Engineer: An arginine near the tail of the target offers both a positive charge and a stretch of backbone, beside a patch of hydrophobic residues. The target is a dinitrogenase iron-molybdenum cofactor biosynthesis domain-containing protein from a Thermoproteota archaeon.

Its sequence is: MLTLRIGVATDDGKTVKEGDFSESKFFAIYDLTGRTPIRVELRPNPLRGKSKDPMRVLRILGDCDVIISMEFAPESIKDMEAKGIIAHETKKKNIDRSVLEFAEELARLGVRS

The starting 64-residue minibinder is: DKDKEVLLKPIREMLKAASGKITMDGAIDRMKRIAEENGWEMKVEEDFAYVYKDGEQLLRIPLH

Predicted complex (target, then binder):
């Protein structure tokens, strides 16, 4: 069974960060198996405001298979593709809805676990 | 998991097609190359594309 670790950019642990993922205060970490997401932790972003290098922020999320945010800089998308990380851009403000949105898209692909 | 690392590439391409960033035909072409690189079999039918590894179905992708 395929389990994906998902990091969602957020400043408050409830809504998806408006703006680039690397500038969020936190990342809400989920483990998604099938269509069932489970919140694992609210991970602080110690690099917010201290580094303009999104690659360093990606190391904080080195265990993630997917990152969800409303925006990604093009350089970040390129870096994520090189690392095999899926960048999922969302218009959903609610974190849980954004994770379920991704889960629905993934389920349509018939991914075998 | 080994299956996760292998499946993320085709999954990413199909998600790009679903979001309109690339065409479905373009995603299928990229997946054919990924399948060739990994020794997978790929069948494209009218409504679905299928990817197999060693005779086991890994993906069943709706084309519509």
């Amino acid at each position: 069974m395929l389990t994906l670790r998902i990091g969602v950019a957020t400043d408050d642990g409830k809504t998806v960060k408006e703006g680039d993922f690397s500038e969020s205060k936190f990342f809400a970490i989920y483990d998604l198996t099938g269509r069932t997401p489970i919140r694992v932790e609210l991970r602080p972003n110690p690099l917010r405001g201290k580094s303009k290098d999104p690659m360093r922020v990606l190391r904080i999320l080195g265990d993630c298979d997917v990152i969800i945010s409303m925006e990604f800089a093009p350089e970040s998308i390129k870096d994520m593709e090189a690392k095999g990380i899926i960048a999922h851009e969302t218009k959903k403000k609610n974190i849980d809805r954004s994770v379920l949105e991704f889960a629905e898209e993934l389920a349509r692909l018939g991914v075998r676990s | 998991d080994k299956d996760k690392e292998v499946l993320l590439k085709p999954i990413r391409e199909m998600l790009k097609a679903a979001s309109g960033k690339i065409t479905m035909d373009g995603a299928i072409d990229r997946m054919k190359r990924i399948a060739e690189e990994n020794g997978w079999e790929m069948k494209v039918e009218e409504d679905f594309a299928y990817v197999y590894k060693d005779g086991e179905q890994l993906l069943r992708i709706p084309l519509h």

Analyst: That is target Arg112, whose backbone pairs with the binder's third strand, while the binder's first helix covers the patch. Every structure and binding outcome here is a computer prediction, not a measurement.

Engineer: Weaker or stronger: the binder with p.Ile11Val/p.Leu58Tyr/p.Arg60Leu?

Analyst: Weaker, by prediction. Binder Ile11 rests on target Leu106, Leu109 and Val111, and the shorter valine may underfill that space. Binder Leu58 and Arg60 make backbone hydrogen bonds to target Arg112 and Leu109. The mutant has no reliable pose, so their fate is unknown.

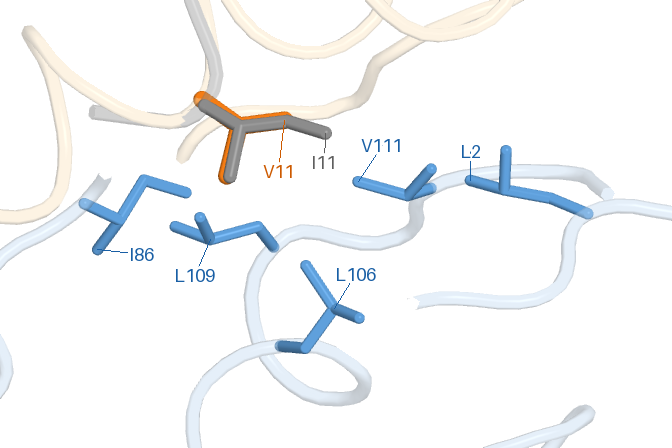
Binder p.Ile11Val near target Leu106, Leu109 and Val111, with the old side chain gray, the new one orange and target residues blue. Dashes in these pictures mark polar contacts in a single prediction; the text counts only contacts that most of the models share.

Engineer: Would you expect p.Ile11Phe/p.Leu59Lys/p.Arg60Thr to loosen the binder's hold?

Analyst: Yes, the modelled hold loosens, and the placement becomes uncertain. Phenylalanine may crowd the space binder Ile11 fills, while lysine brings a charge where binder Leu59 meets the target's hydrophobic Val111.

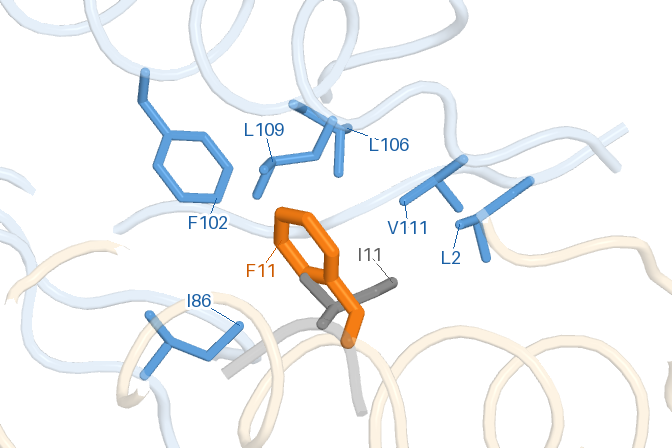
Binder p.Ile11Phe among target Ile86, Leu106, Leu109 and Val111.

Engineer: Could p.Met14Ile/p.Lys43Arg/p.Leu58Gln weaken the interaction?

Analyst: Unlikely; it is predicted to strengthen it, making this the best design so far, with all three edits carried forward. Binder Ile14 touches target Leu109 as methionine does, binder Gln58 keeps the backbone bond to target Arg112, and binder position 43 has no lasting contact either way. These contacts don't explain the gain.

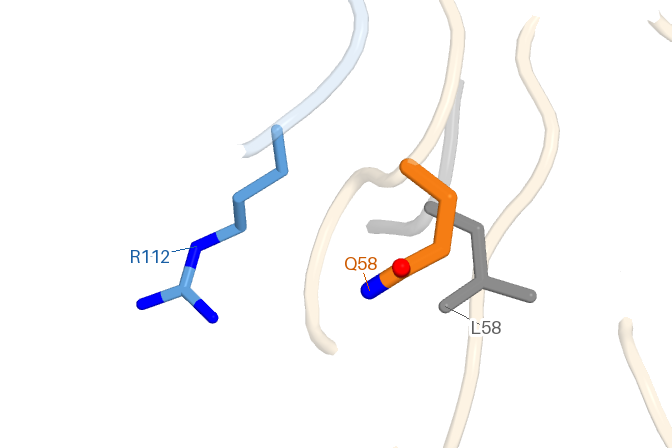
Binder p.Leu58Gln beside target Arg112.

Engineer: Does p.Arg12Glu/p.Leu59Tyr/p.Arg60Gly improve affinity?

Analyst: No, predicted affinity drops sharply, with no dependable pose. Binder Arg12 lies against target Glu81 and Ile86 and hydrogen-bonds to that glutamate's backbone, so an acid in its place may be repelled. Tyrosine may be too bulky against target Val111, and glycine could slacken the binder's strand.

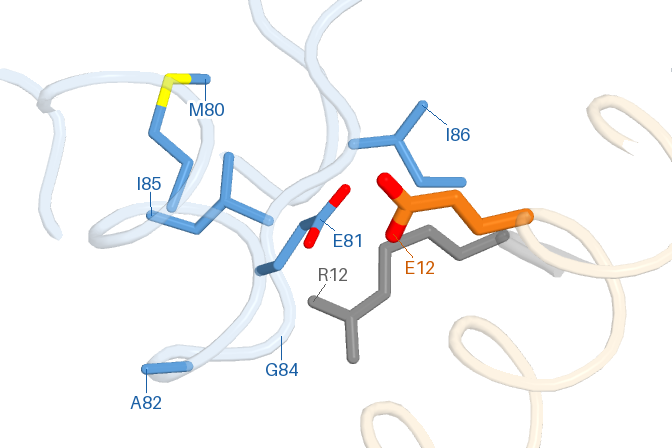
Binder p.Arg12Glu near target Glu81 and Ile86.

Engineer: Is the p.Lys4Gly/p.Ile14Glu/p.Lys16Gly mutant a better binder than the best design so far?

Analyst: No, it is predicted to be far poorer, and it cannot be placed with confidence. Binder Lys4 and Lys16 form salt bridges with target Asp65 and Glu81. Glycine can make neither and tends to destabilize helices, while the new glutamate would face the target's nonpolar Leu109.

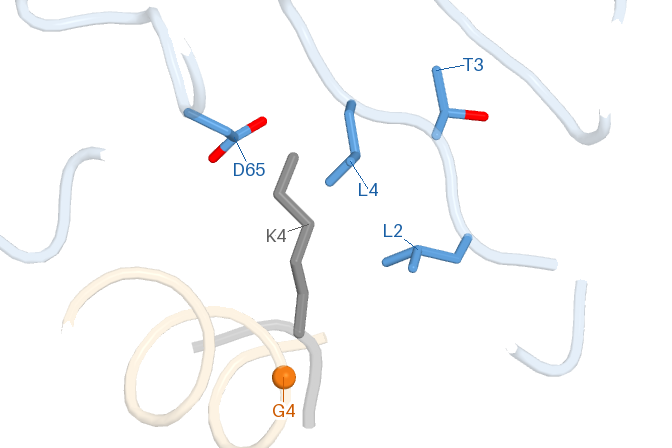
Binder p.Lys4Gly laid onto the earlier design's pose, near target Leu2, Thr3, Leu4 and Asp65.

Engineer: Weaker or stronger with p.Lys16His/p.Gln57Asp/p.Gln58Tyr?

Analyst: Weaker in the prediction, with the new contacts unresolved. Histidine is shorter than binder Lys16 and mostly neutral, so it probably gives up the bridge to target Glu81. Binder Gln57 only grazes target Arg112, and binder Gln58 bonds to it through the backbone, so their edits are harder to interpret.

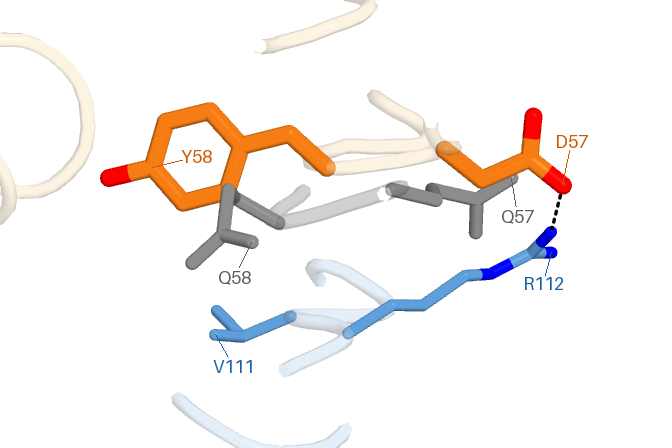
Binder p.Gln57Asp/p.Gln58Tyr beside target Val111 and Arg112.

Engineer: Would you expect p.Leu8Ala/p.Arg12Gln/p.Arg60Gln to loosen the hold?

Analyst: Yes, it is expected to loosen, and no clear pose emerges. Binder Leu8 sits against target Leu4 and Asp65, where alanine may leave a gap. The binder also gives up two arginines, which contact target Glu81, Ile86 and Leu109, but the effects cannot be separated.

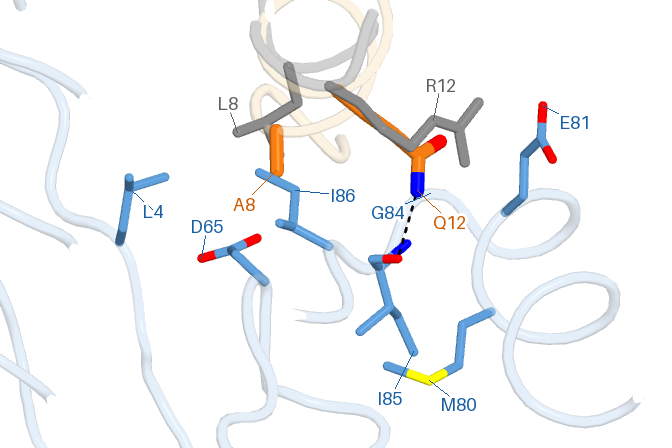
Binder p.Leu8Ala/p.Arg12Gln near target Leu4, Asp65, Glu81 and Ile86.

Engineer: Could p.Ile11Leu/p.Glu56Lys/p.Gln58Glu weaken the interaction?

Analyst: Yes, the prediction is weaker binding, without a trustworthy pose. Binder Glu56 forms a salt bridge with target Arg112, which lysine would likely repel. Leucine branches differently from binder Ile11 and may fit target Leu106 and Val111 less well. Glutamate could in principle keep binder Gln58's backbone bond.

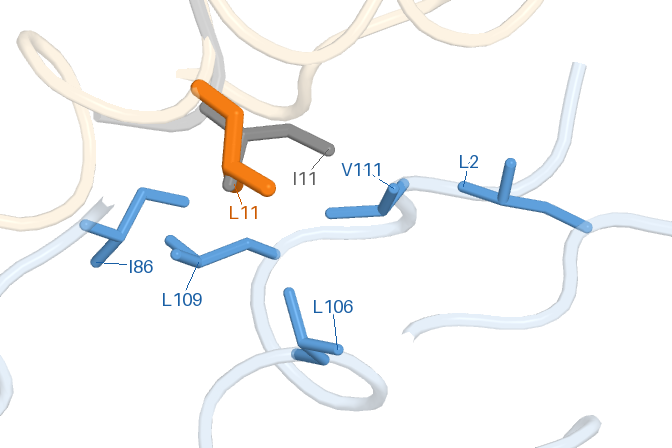
Binder p.Ile11Leu among target Ile86, Leu106, Leu109 and Val111.

Engineer: Does p.Lys4His/p.Leu8Met/p.Leu15Ala improve affinity?

Analyst: No, computed affinity falls steeply, and the binder's position is uncertain. Histidine probably forfeits the salt bridge to target Asp65, and flexible methionine may sit less snugly on target Leu4. Alanine is likely too small to cover target Ile86 and Phe102 as binder Leu15 does.

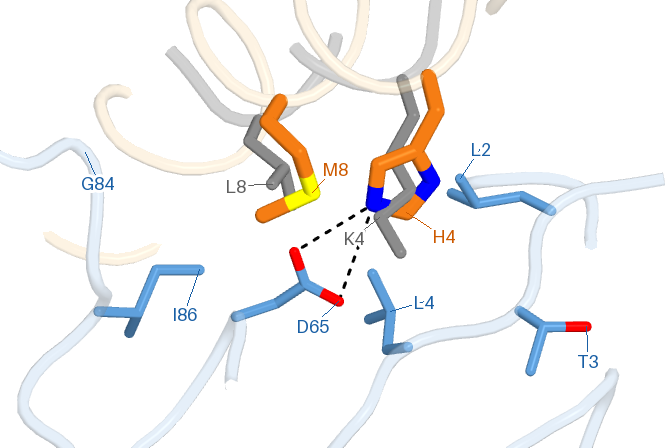
Binder p.Lys4His/p.Leu8Met near target Leu2, Thr3, Leu4 and Asp65.

Engineer: Is the p.Lys4Arg/p.Leu8Pro/p.Arg12Lys mutant better than the best design so far?

Analyst: No, it is a far poorer binder by prediction, with no convincing pose. The charges facing target Asp65 and Glu81 survive, though their reach and shape change. Proline lacks the backbone hydrogen a helix needs, so it may distort the binder where its Leu8 meets target Leu4.

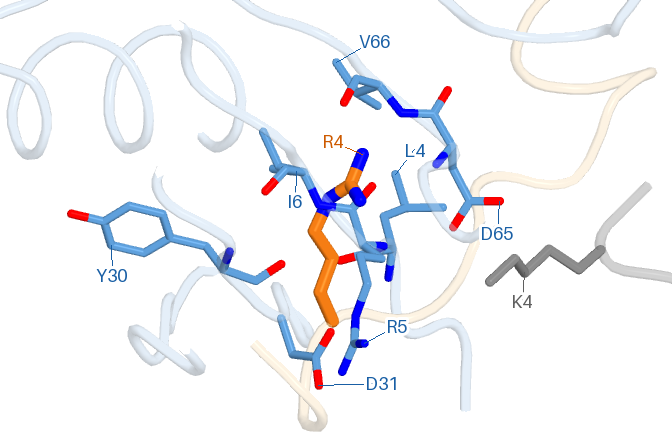
Binder p.Lys4Arg laid onto the earlier design's pose, near target Leu4, Asp31 and Asp65.

Engineer: Weaker or stronger: the binder with p.Lys4Leu/p.Ile11Ser/p.Ile14Phe?

Analyst: Much weaker, as modelled, and its contacts are undetermined. Leucine cannot reproduce binder Lys4's salt bridge to target Asp65 or its hydrogen bond to the backbone of target Thr3. Small, polar serine probably suits target Leu106 and Val111 poorly, and phenylalanine may crowd target Leu109.

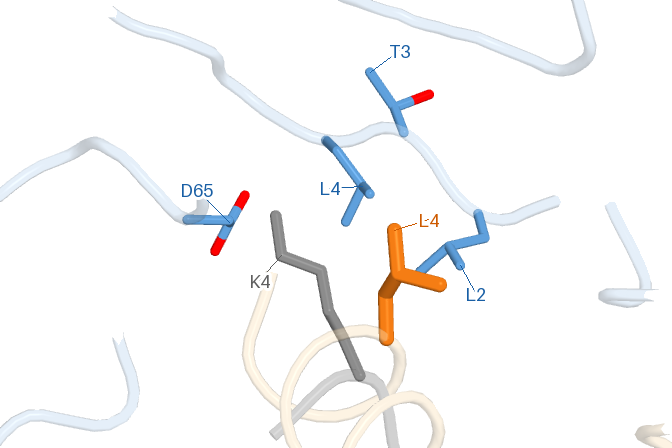
Binder p.Lys4Leu laid onto the earlier design's pose, near target Leu2, Thr3, Leu4 and Asp65.

Engineer: Would you expect p.Arg12Lys/p.Ile14Gln/p.Pro62Leu to loosen the hold?

Analyst: Yes, the predicted hold loosens greatly, leaving no reliable pose. Glutamine puts a polar group where binder Ile14 covers target Leu109, and lysine may miss binder Arg12's bond to the backbone of target Glu81. Binder Pro62 only brushes target Arg108, though its rigidity could matter.

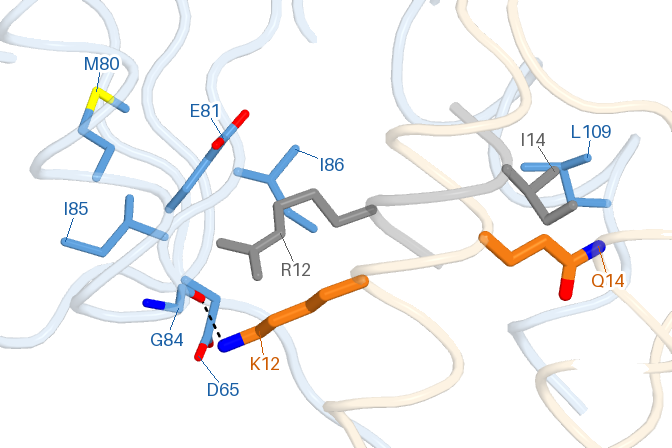
Binder p.Arg12Lys/p.Ile14Gln near target Glu81, Ile86 and Leu109.

Engineer: Could p.Pro10Leu/p.Ala18Lys/p.Leu59Met weaken the interaction?

Analyst: Unlikely; it is predicted to strengthen it greatly, so all three edits join the best design so far. Binder Met59 keeps leucine's contact with target Val111, and binder Lys18 just reaches target Glu105 and Leu109, which alanine does not. Binder position 10 makes no lasting contact before or after, but removing proline may steady the helix. Target Ile86 now meets binder Ile11 instead of Arg12 and Leu15, suggesting that the helix settles differently. No single edit can take the credit.

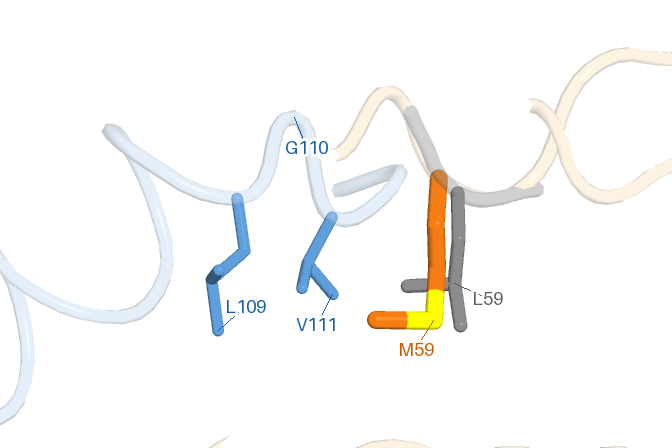
Binder p.Leu59Met beside target Leu109, Gly110 and Val111.

Engineer: Does p.Leu7Arg/p.Lys16Met/p.Ile61Thr improve affinity?

Analyst: No, predicted affinity drops heavily. Binder Leu7 nestles against target Leu2 and Val111, whereas arginine sits near the like charge of target Arg112. Methionine loses the bridge to target Glu81. Binder Thr61 turns a glancing contact into packing and a hydrogen bond to the backbone of target Leu109, but binder Arg60 loses its own bond there. Added packing by binder Ile11, Arg12 and Leu15 apparently cannot compensate.

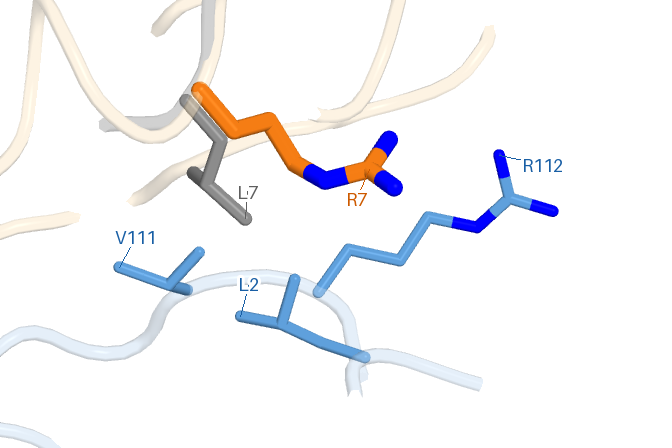
Binder p.Leu7Arg near target Leu2, Val111 and Arg112.

Engineer: Is the p.Arg12Gln/p.Ile14Met/p.Gln58Glu mutant better than the best design so far?

Analyst: No, they are predicted to be on par, so these edits are not kept. Binder position 12 shifts from target Glu81 to Ile86, and binder Met14 still covers target Leu109. Binder Glu58 keeps the backbone bond to target Arg112 and adds a salt bridge. Binder Lys4 and Leu15 gain packing too, so extra contacts need not mean better predicted binding.

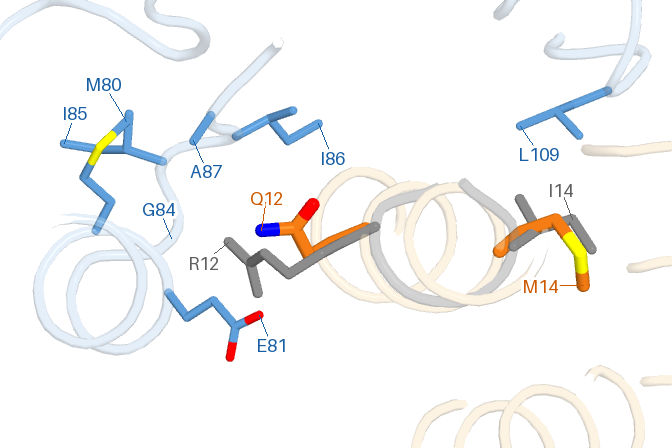
Binder p.Arg12Gln/p.Ile14Met near target Glu81, Ile86 and Leu109.

Engineer: Weaker or stronger with p.Lys4Leu/p.Leu8Gly/p.Glu56Arg?

Analyst: Far weaker, by prediction, with no settled placement. The edits remove the binder's salt-bridge partners for target Asp65 and Arg112, and the new arginine may repel the latter. Glycine also removes the side chain that covers target Leu4.

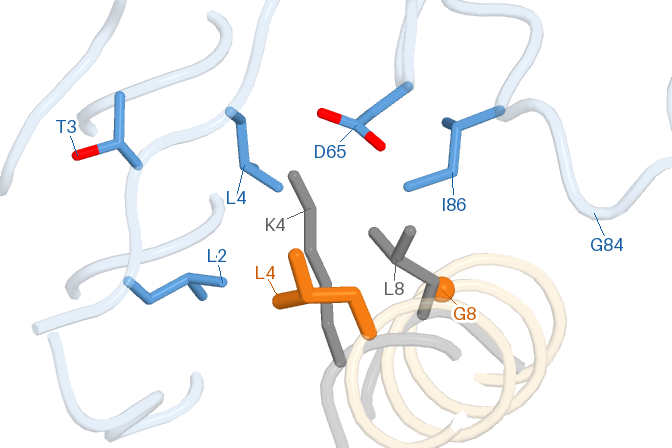
Binder p.Lys4Leu/p.Leu8Gly near target Leu2, Thr3, Leu4 and Asp65.

Engineer: Which design comes out best overall?

Analyst: The one carrying p.Pro10Leu/p.Met14Ile/p.Ala18Lys/p.Lys43Arg/p.Leu58Gln/p.Leu59Met. It is predicted to bind far better than the start, with a confidently modelled interface.

Its sequence is: DKDKEVLLKLIREILKAKSGKITMDGAIDRMKRIAEENGWEMRVEEDFAYVYKDGEQQMRIPLH

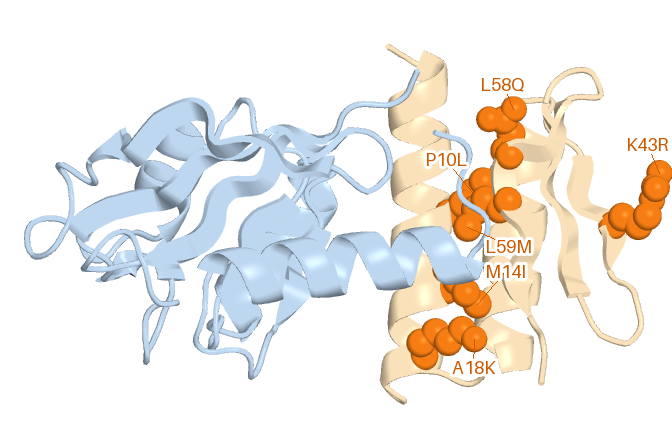
The whole final complex, with the target pale blue, the binder pale orange and side chains that differ from the start as orange spheres.

Engineer: What does this target want from a binder?

Analyst: Since the edits come in groups, each preference is an inference. The predictions favor a helix with an aliphatic face: binder Leu7, Leu8, Ile11 and Leu15 over target Leu2, Leu4, Ile86, Phe102, Leu106 and Val111, with isoleucine or methionine at binder position 14 over target Leu109. Binder Lys4 and Lys16 flank that face, pairing with target Asp65 and Glu81.

They also favor a strand whose positions 58 and 60 bond to the backbone of target Arg112 and Leu109. Binder Glu56 supplies a negative charge for that arginine, and methionine or leucine at binder position 59 covers target Val111. Binder positions 12 and 58 allow some variation, while every mutant that replaces binder Lys4, Leu8, Ile11, Lys16 or Arg60 fares worse.

The predictions argue against proline or glycine in the binder's helix, positive charge at its positions 7 and 56 near target Arg112, and polar, undersized or aromatic replacements in its hydrophobic face.